# Designing a helical minibinder against CheY

A proline sits on a surface loop of our target, between a hydrophobic patch ringed with acidic side chains and a second loop with exposed backbone. The target is CheY from Campylobacterales, the response regulator of bacterial chemotaxis.

Here is its sequence: MSNIMLIEDDLEMQELLKDYLENYGFKVYAFADPKIALEELKKGEFVLVILDLMLPKIDGFEVCKMIRVFSTIAIIISSARGNLGDKVLAFEYGADDYLAKPYEPKELIIRINAVLRRIVKSEEDVKKRFIGEFCIDEEKLEITIDNHILELTKIEYEILLLMLNSKGKVISRGEIAAHIKADLKDRSIDMHISNLRNKIFDDPKDPKYIKSVWGIGYKFIG

And here is our starting binder, 64 residues long: MREIIEAQLEIIRREARRLRKEYNALDDEPFSPAVRAEEERLEGELRRLSKAKWRLYRQLRELQ

The two are predicted to dock like this:
Amino acid sequence: MSNIMLIEDDLEMQELLKDYLENYGFKVYAFADPKIALEELKKGEFVLVILDLMLPKIDGFEVCKMIRVFSTIAIIISSARGNLGDKVLAFEYGADDYLAKPYEPKELIIRINAVLRRIVKSEEDVKKRFIGEFCIDEEKLEITIDNHILELTKIEYEILLLMLNSKGKVISRGEIAAHIKADLKDRSIDMHISNLRNKIFDDPKDPKYIKSVWGIGYKFIG
Amino acid sequence: MREIIEAQLEIIRREARRLRKEYNALDDEPFSPAVRAEEERLEGELRRLSKAKWRLYRQLRELQ
Repeated sequence: MSNIMLIEDDLEMQELLKDYLENYGFKVYAFADPKIALEELKKGEFVLVILDLMLPKIDGFEVCKMIRVFSTIAIIISSARGNLGDKVLAFEYGADDYLAKPYEPKELIIRINAVLRRIVKSEEDVKKRFIGEFCIDEEKLEITIDNHILELTKIEYEILLLMLNSKGKVISRGEIAAHIKADLKDRSIDMHISNLRNKIFDDPKDPKYIKSVWGIGYKFIG
Repeated sequence: MREIIEAQLEIIRREARRLRKEYNALDDEPFSPAVRAEEERLEGELRRLSKAKWRLYRQLRELQ
């Protein structure tokens, strides 16, 4: 069930919108006071904000800007205020869509779903990265090689991730230790590299992925 | 009863289109207190029509 925040000062309109949207499977949390809405937005798990520009004490464009200070949440502006200049400003201030009142109620549903569809696709693209034969899924804390999941310890995962993110750059043992916050006296960095090489089938004498750079550190070359 | 509500909705749609056109035309006027006042009047009317439309849609759903 997707949580929607509604910022609308007219209490009857709040109830009408809430009733309609909840019949479509959303859960609506309505606020007349944008200061309270912003505090709840920071605490809650919302997927989208529906924002009216015509609020009694504050310009709704200012509310949109305030949200963008701390959040990339989807914002649909819905207002009777809606000349071309206002629509341009809405998008410049970070709104994802604009819906001038009065509109057909079904159009609101269509716009909500379209915006949410874009966000889901964008998050999937950001969460999975491909670097050569490796795929990094940071949400699952998984790294695969040719779709085969590597069974890594936490330290091995952090080292491999650092090397993949630094492809082609030499990373010193000190930089690796600082990244994983390991005790530098333990000399465990070389042991973790050796274990990692075994798990990715890399031969230290003829490396395909991790090259030792004598006197300096390691370099990802895959 | 359904037919009466649907006729009322069509009246609202027609009036809203006319008011929105008047509202958008004010973009071509030089800014003045009179233009701002007319913008605010038209915004109020569009909000009234919006709420009336939502009430009518609730009534339609309650009939079924």

That proline is CheY's P102. The binder's first helix touches it and the target loop from A80 to N83, while the second helix runs past it onto the patch around CheY's M13 and L16. Every structure and outcome we discuss is a computer prediction, and none is a laboratory measurement. Each step mutates the binder, starting from the best design so far, which we call the parent sequence.

Step 1. We begin with E39S/K51R, on the second helix. E39 only grazes target N83, while K51 rests against target M13 and forms salt bridges with D10 and E12 beside it. Predicted affinity decreases sharply, and the parent stays. The variant cannot be placed reliably on CheY. Arginine may fit that acidic spot less well than lysine, but we cannot separate the mutations.

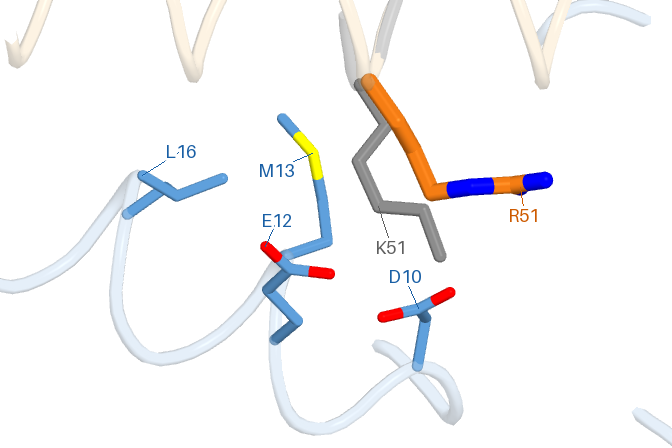
K51R laid onto the parent's pose near target D10, E12, M13 and L16, with the old side chain gray, the new one orange and target residues blue. The close-ups each come from a single predicted structure, whose polar contacts are dashed; the discussion ignores those that don't recur across predictions.

Step 2. Next is R47Q/W54F/Y57D, on the same helix. R47 pairs with CheY's E8 and D9, W54 covers the hydrophobic patch, and Y57 hydrogen-bonds to target E104 and leans on P105. The combination is predicted to weaken binding greatly, so we drop it. No dependable pose emerges. One suspect is the aspartate, which would put negative charge beside target E104.

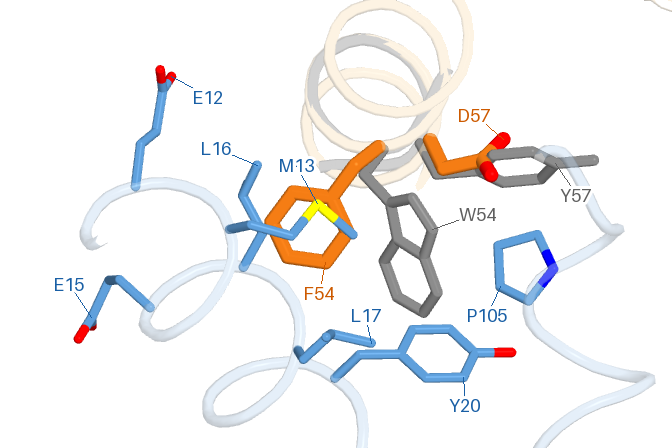
W54F and Y57D laid onto the parent's pose, with target M13, L16, L17, Y20 and P105.

Step 3. R20V/R61H changes both helices. R20, on the first, hydrogen-bonds to the backbone of target A80 and K101, and R61, on the second, forms a salt bridge with target D19. The modelled interface deteriorates badly, and we keep the parent. There are no trustworthy new contacts to read, and losing either arginine could be responsible.

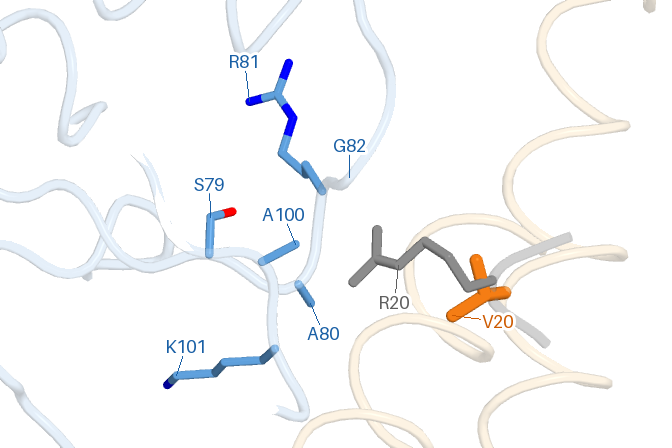
R20V with target A80, R81, G82, A100 and K101.

Step 4. Now R20L alone replaces that backbone-binding arginine. This is predicted to diminish binding severely, and it is discarded. The binder finds no clear placement. Leucine's side chain cannot donate hydrogen bonds, which suggests that this position needs a polar tip to meet the target's backbone.

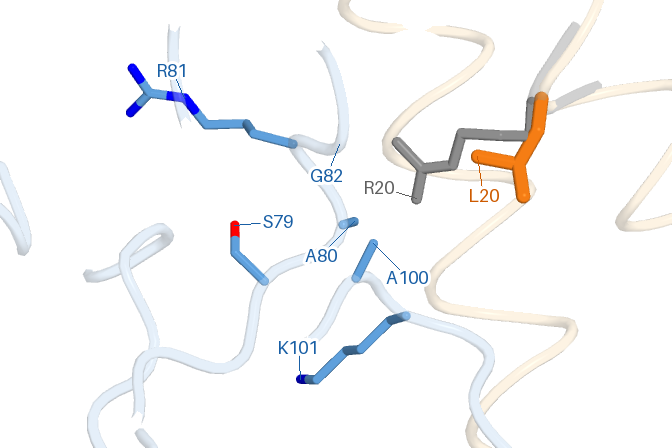
R20L with target A80, R81, G82, A100 and K101.

Step 5. One turn along the first helix, N24E changes a residue that just brushes target G82 and N83. Predicted affinity decreases steeply, so the parent stands. The pose becomes uncertain, and the asparagine's faint contacts do not explain so large an effect.

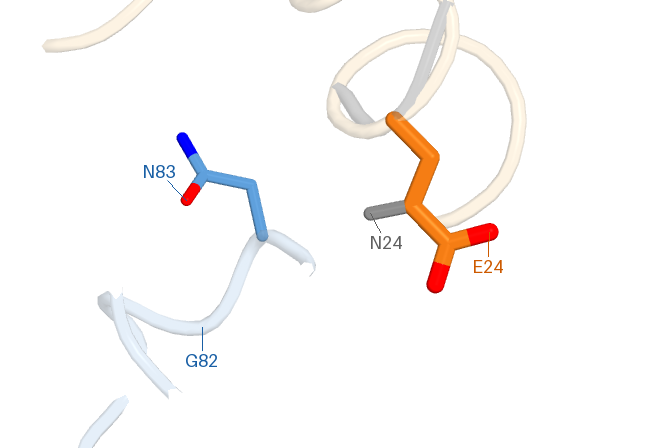
N24E laid onto the parent's pose beside target G82 and N83.

Step 6. Consider Y23H/R58Y. Y23 lies against target G82 and N83, while R58, on the second helix, touches target L16 and pairs with D19. Together they are predicted to weaken binding greatly, and neither is kept. With no reliable pose, we can only suspect reduced cover of the loop, the missing positive charge, or both.

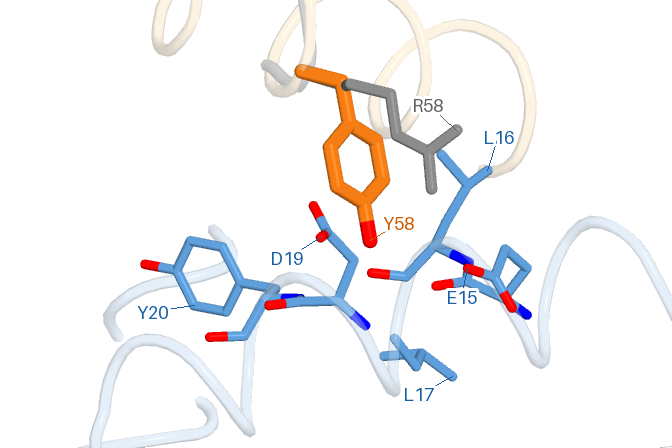
R58Y laid onto the parent's pose near target E15, L16, D19 and Y20.

Step 7. N24L/Y57E/R58E replaces the asparagine near target N83, the tyrosine bonded to target E104 and the arginine paired with target D19. The modelled interface deteriorates drastically, leaving the parent in place. No convincing complex forms, plausibly because the new glutamates face acidic target residues.

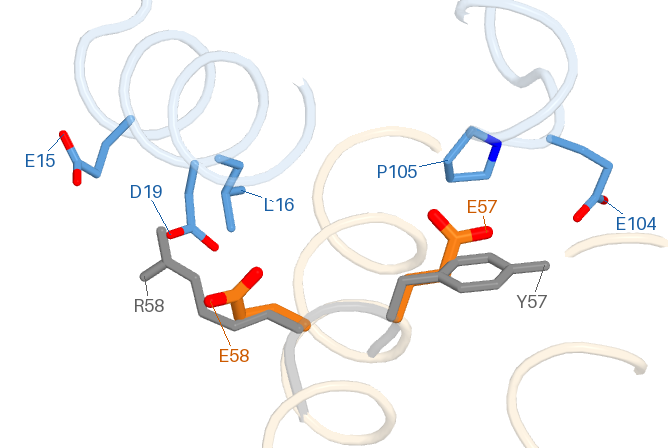
R58E and Y57E laid onto the parent's pose, with target E15, D19, E104 and P105.

Step 8. R20K/E43Q/W54F alters the backbone-binding arginine, a second-helix glutamate against target M54 and R81, and the tryptophan on the patch. Predicted affinity increases, and this becomes the parent sequence. K20 touches target P102 and hydrogen-bonds to its backbone, and Q43 lies against target M54 and A80. F54 keeps the tryptophan's partners except target L108. Nearby, K51 gains contact with target L16 as R58 loses it, and K53 settles against target E104 and P105. No single mutation earns the credit, but lysine preserves the donor that valine and leucine lacked, and phenylalanine now looks an unlikely sole culprit in step 2.

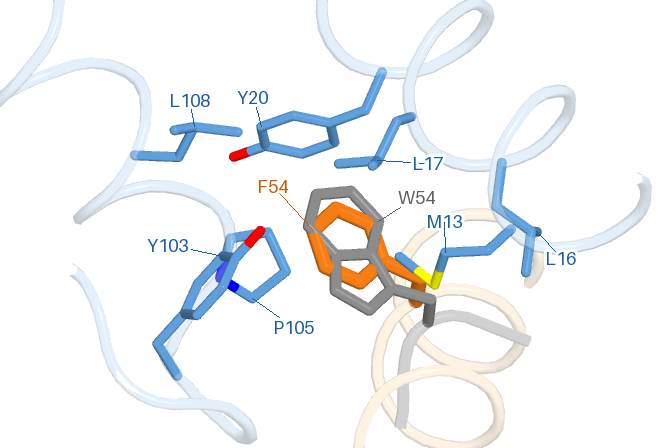
W54F among target M13, L16, L17, Y20, Y103, P105 and L108.

Step 9. We move to I12V/Q43E/S50A. I12, on the first helix, has no lasting target contact, Q43 touches target M54 and A80, and S50 sits against target K101 and P102. The set is predicted to diminish binding sharply, and we leave it behind. The binder's position is unresolved. Restoring the acid or removing the serine's hydroxyl might be the cause.

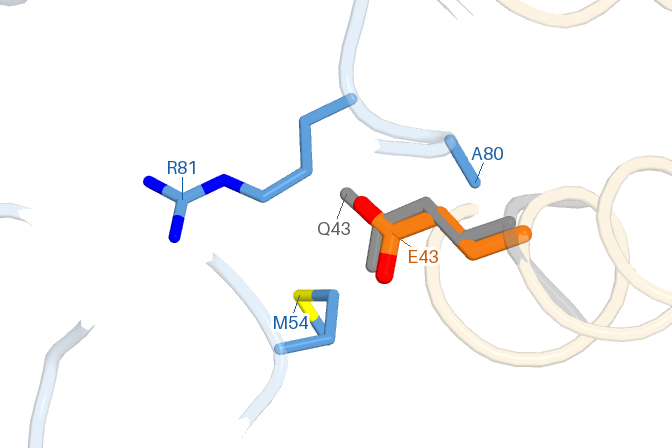
Q43E with target M54, A80 and R81.

Step 10. Then comes D27Y/R47Q. D27, late in the first helix, scarcely reaches target N83. R47 pairs with CheY's E8 and D9 but also sits near its positive K101. The modelled interface improves, and both mutations carry forward. Y27 lies on target N83 and G85, Q47 hydrogen-bonds to target D10 and K101, and Y23 adds contact with target R81, though K20 packs less against target P102. Broader cover of the loop and relief of charge repulsion may each contribute.

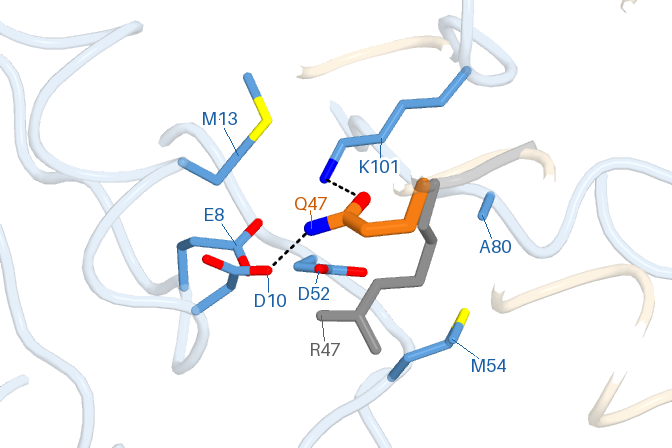
R47Q with target E8, D10, M54, A80 and K101.

Step 11. R13Y/R61E exchanges arginines that form salt bridges with target E104 and D19, respectively. Predicted affinity decreases, and the parent is unchanged. Y13 makes no consistent contact, E61 only skims target Y20, N23 and Y24, and R58 loses a salt bridge it had made with target E15. The acidic rim seems to prefer positive partners.

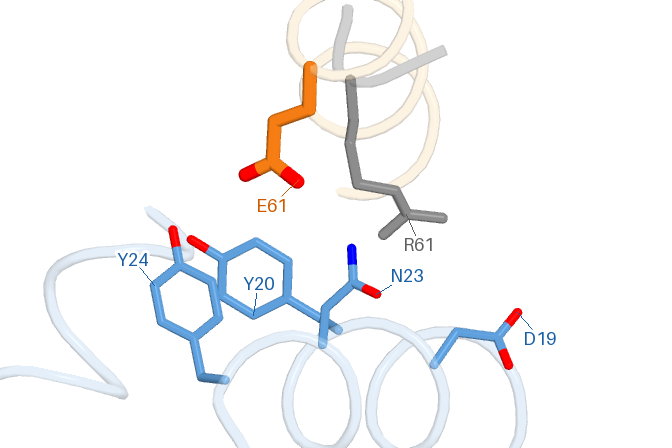
R61E near target D19, Y20, N23 and Y24.

Step 12. In R13M/K51H/K53Y, the outgoing R13 and K53 both pair with target E104, and K51 with target D10 and E12. This is predicted to weaken binding, so we set it aside. M13 of the binder touches target P102, H51 hydrogen-bonds to target D10, and Y53 rests on target E104 and P105. These contacts apparently do not repay the lost salt bridges, though we cannot say which loss matters most.

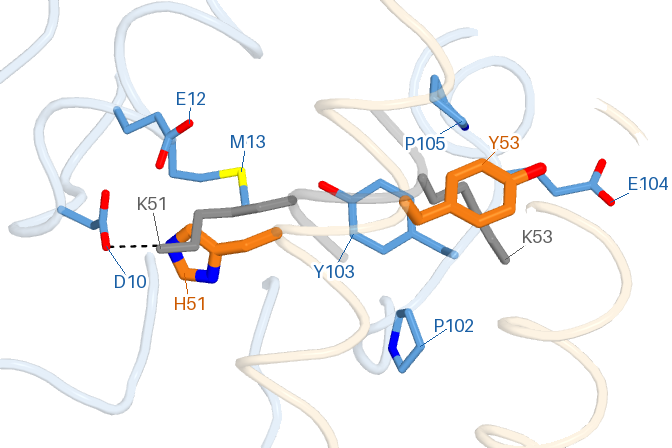
K51H and K53Y with target D10, E12, M13, E104 and P105.

Step 13. Y23A changes the tyrosine lying along target R81, G82 and N83. The modelled interface deteriorates greatly, and the tyrosine stays. Alanine makes no steady contact, K20 and Q47 lose hydrogen bonds to target P102 and D10, and Y27 leaves target G85. The ring probably braces the binder well beyond its own contacts.

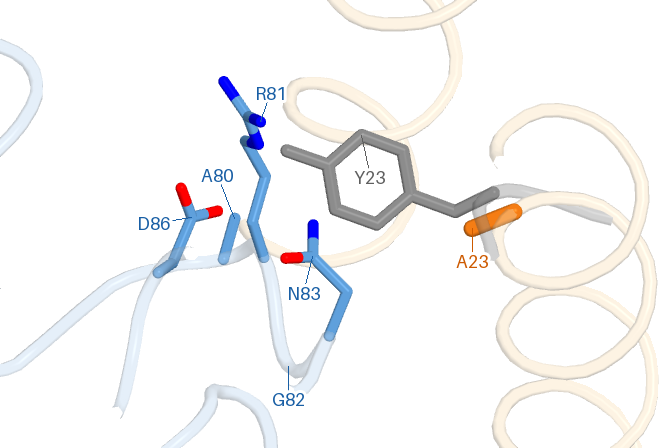
Y23A beside target R81, G82 and N83.

Step 14. Take Q47K/F54Y/R58K. Q47 bonds to target D10 and K101, F54 covers the patch, and R58 pairs with target E15. Predicted affinity decreases dramatically, and we retain the parent. No credible pose remains. Lysine at 47 may revive the repulsion with target K101, or the tyrosine's hydroxyl may be costly to bury.

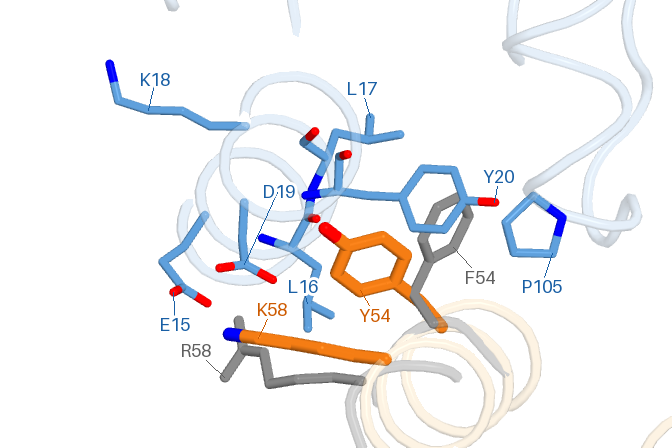
F54Y and R58K laid onto the parent's pose near target E15, L16, L17, D19, Y20 and P105.

Step 15. K53L replaces a lysine that lies against target E104 and P105 and forms a salt bridge with the former. The mutation is predicted to boost binding, and we adopt it. L53 rests on target P105, and K20 regains its packing against target P102. A compact hydrophobic side chain likely suits P105, and the salt bridge may be dispensable because R13 and Y57 still engage target E104.

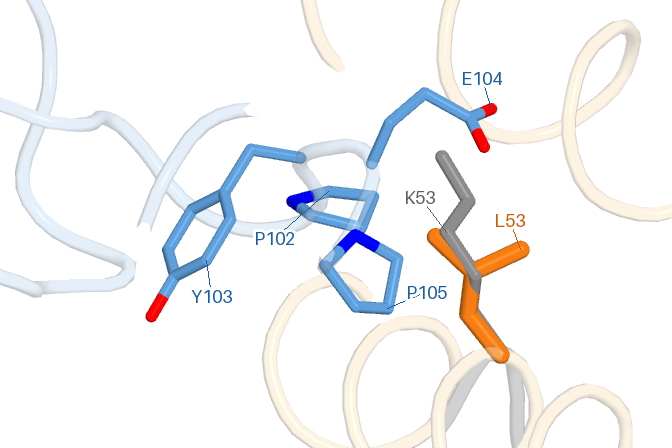
K53L with target P102, Y103, E104 and P105.

That gives our best design, R20K/D27Y/E43Q/R47Q/K53L/W54F, with a confidently modelled interface and predicted binding far better than at the start.

Its sequence is: MREIIEAQLEIIRREARRLKKEYNALYDEPFSPAVRAEEERLQGELQRLSKALFRLYRQLRELQ

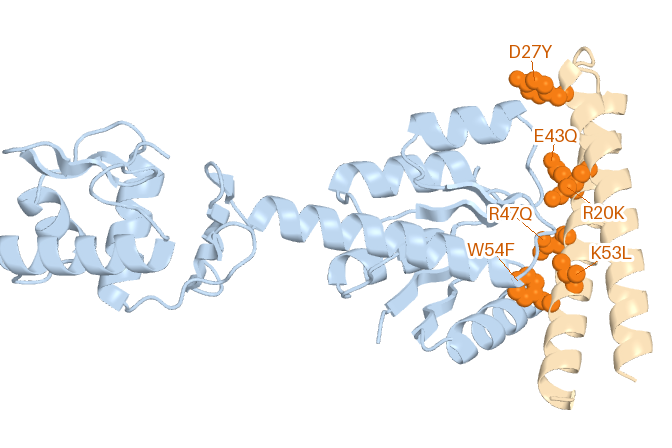
The whole final complex, with CheY pale blue, the binder pale orange and side chains that differ from the start as orange spheres.

So what does CheY want from a binder? The predictions favor phenylalanine at binder position 54 on the hydrophobic patch, leucine at 53 against target P105, and tyrosines at 23 and 27 along the loop around target N83. They favor a donor such as lysine at 20 for the backbone near target P102, and neutral glutamines at 43 and 47. Positive residues at 13, 51, 55, 58 and 61 meet the acidic rim, with tyrosine at 57 bonding to target E104. Single mutations support the preferences at 20, 23 and 53, while the rest lean on combinations or contacts alone. The predictions argue against a purely hydrophobic side chain at 20, alanine at 23, glutamate at 24 and, less directly, acids at 57, 58 or 61, where CheY is already negative.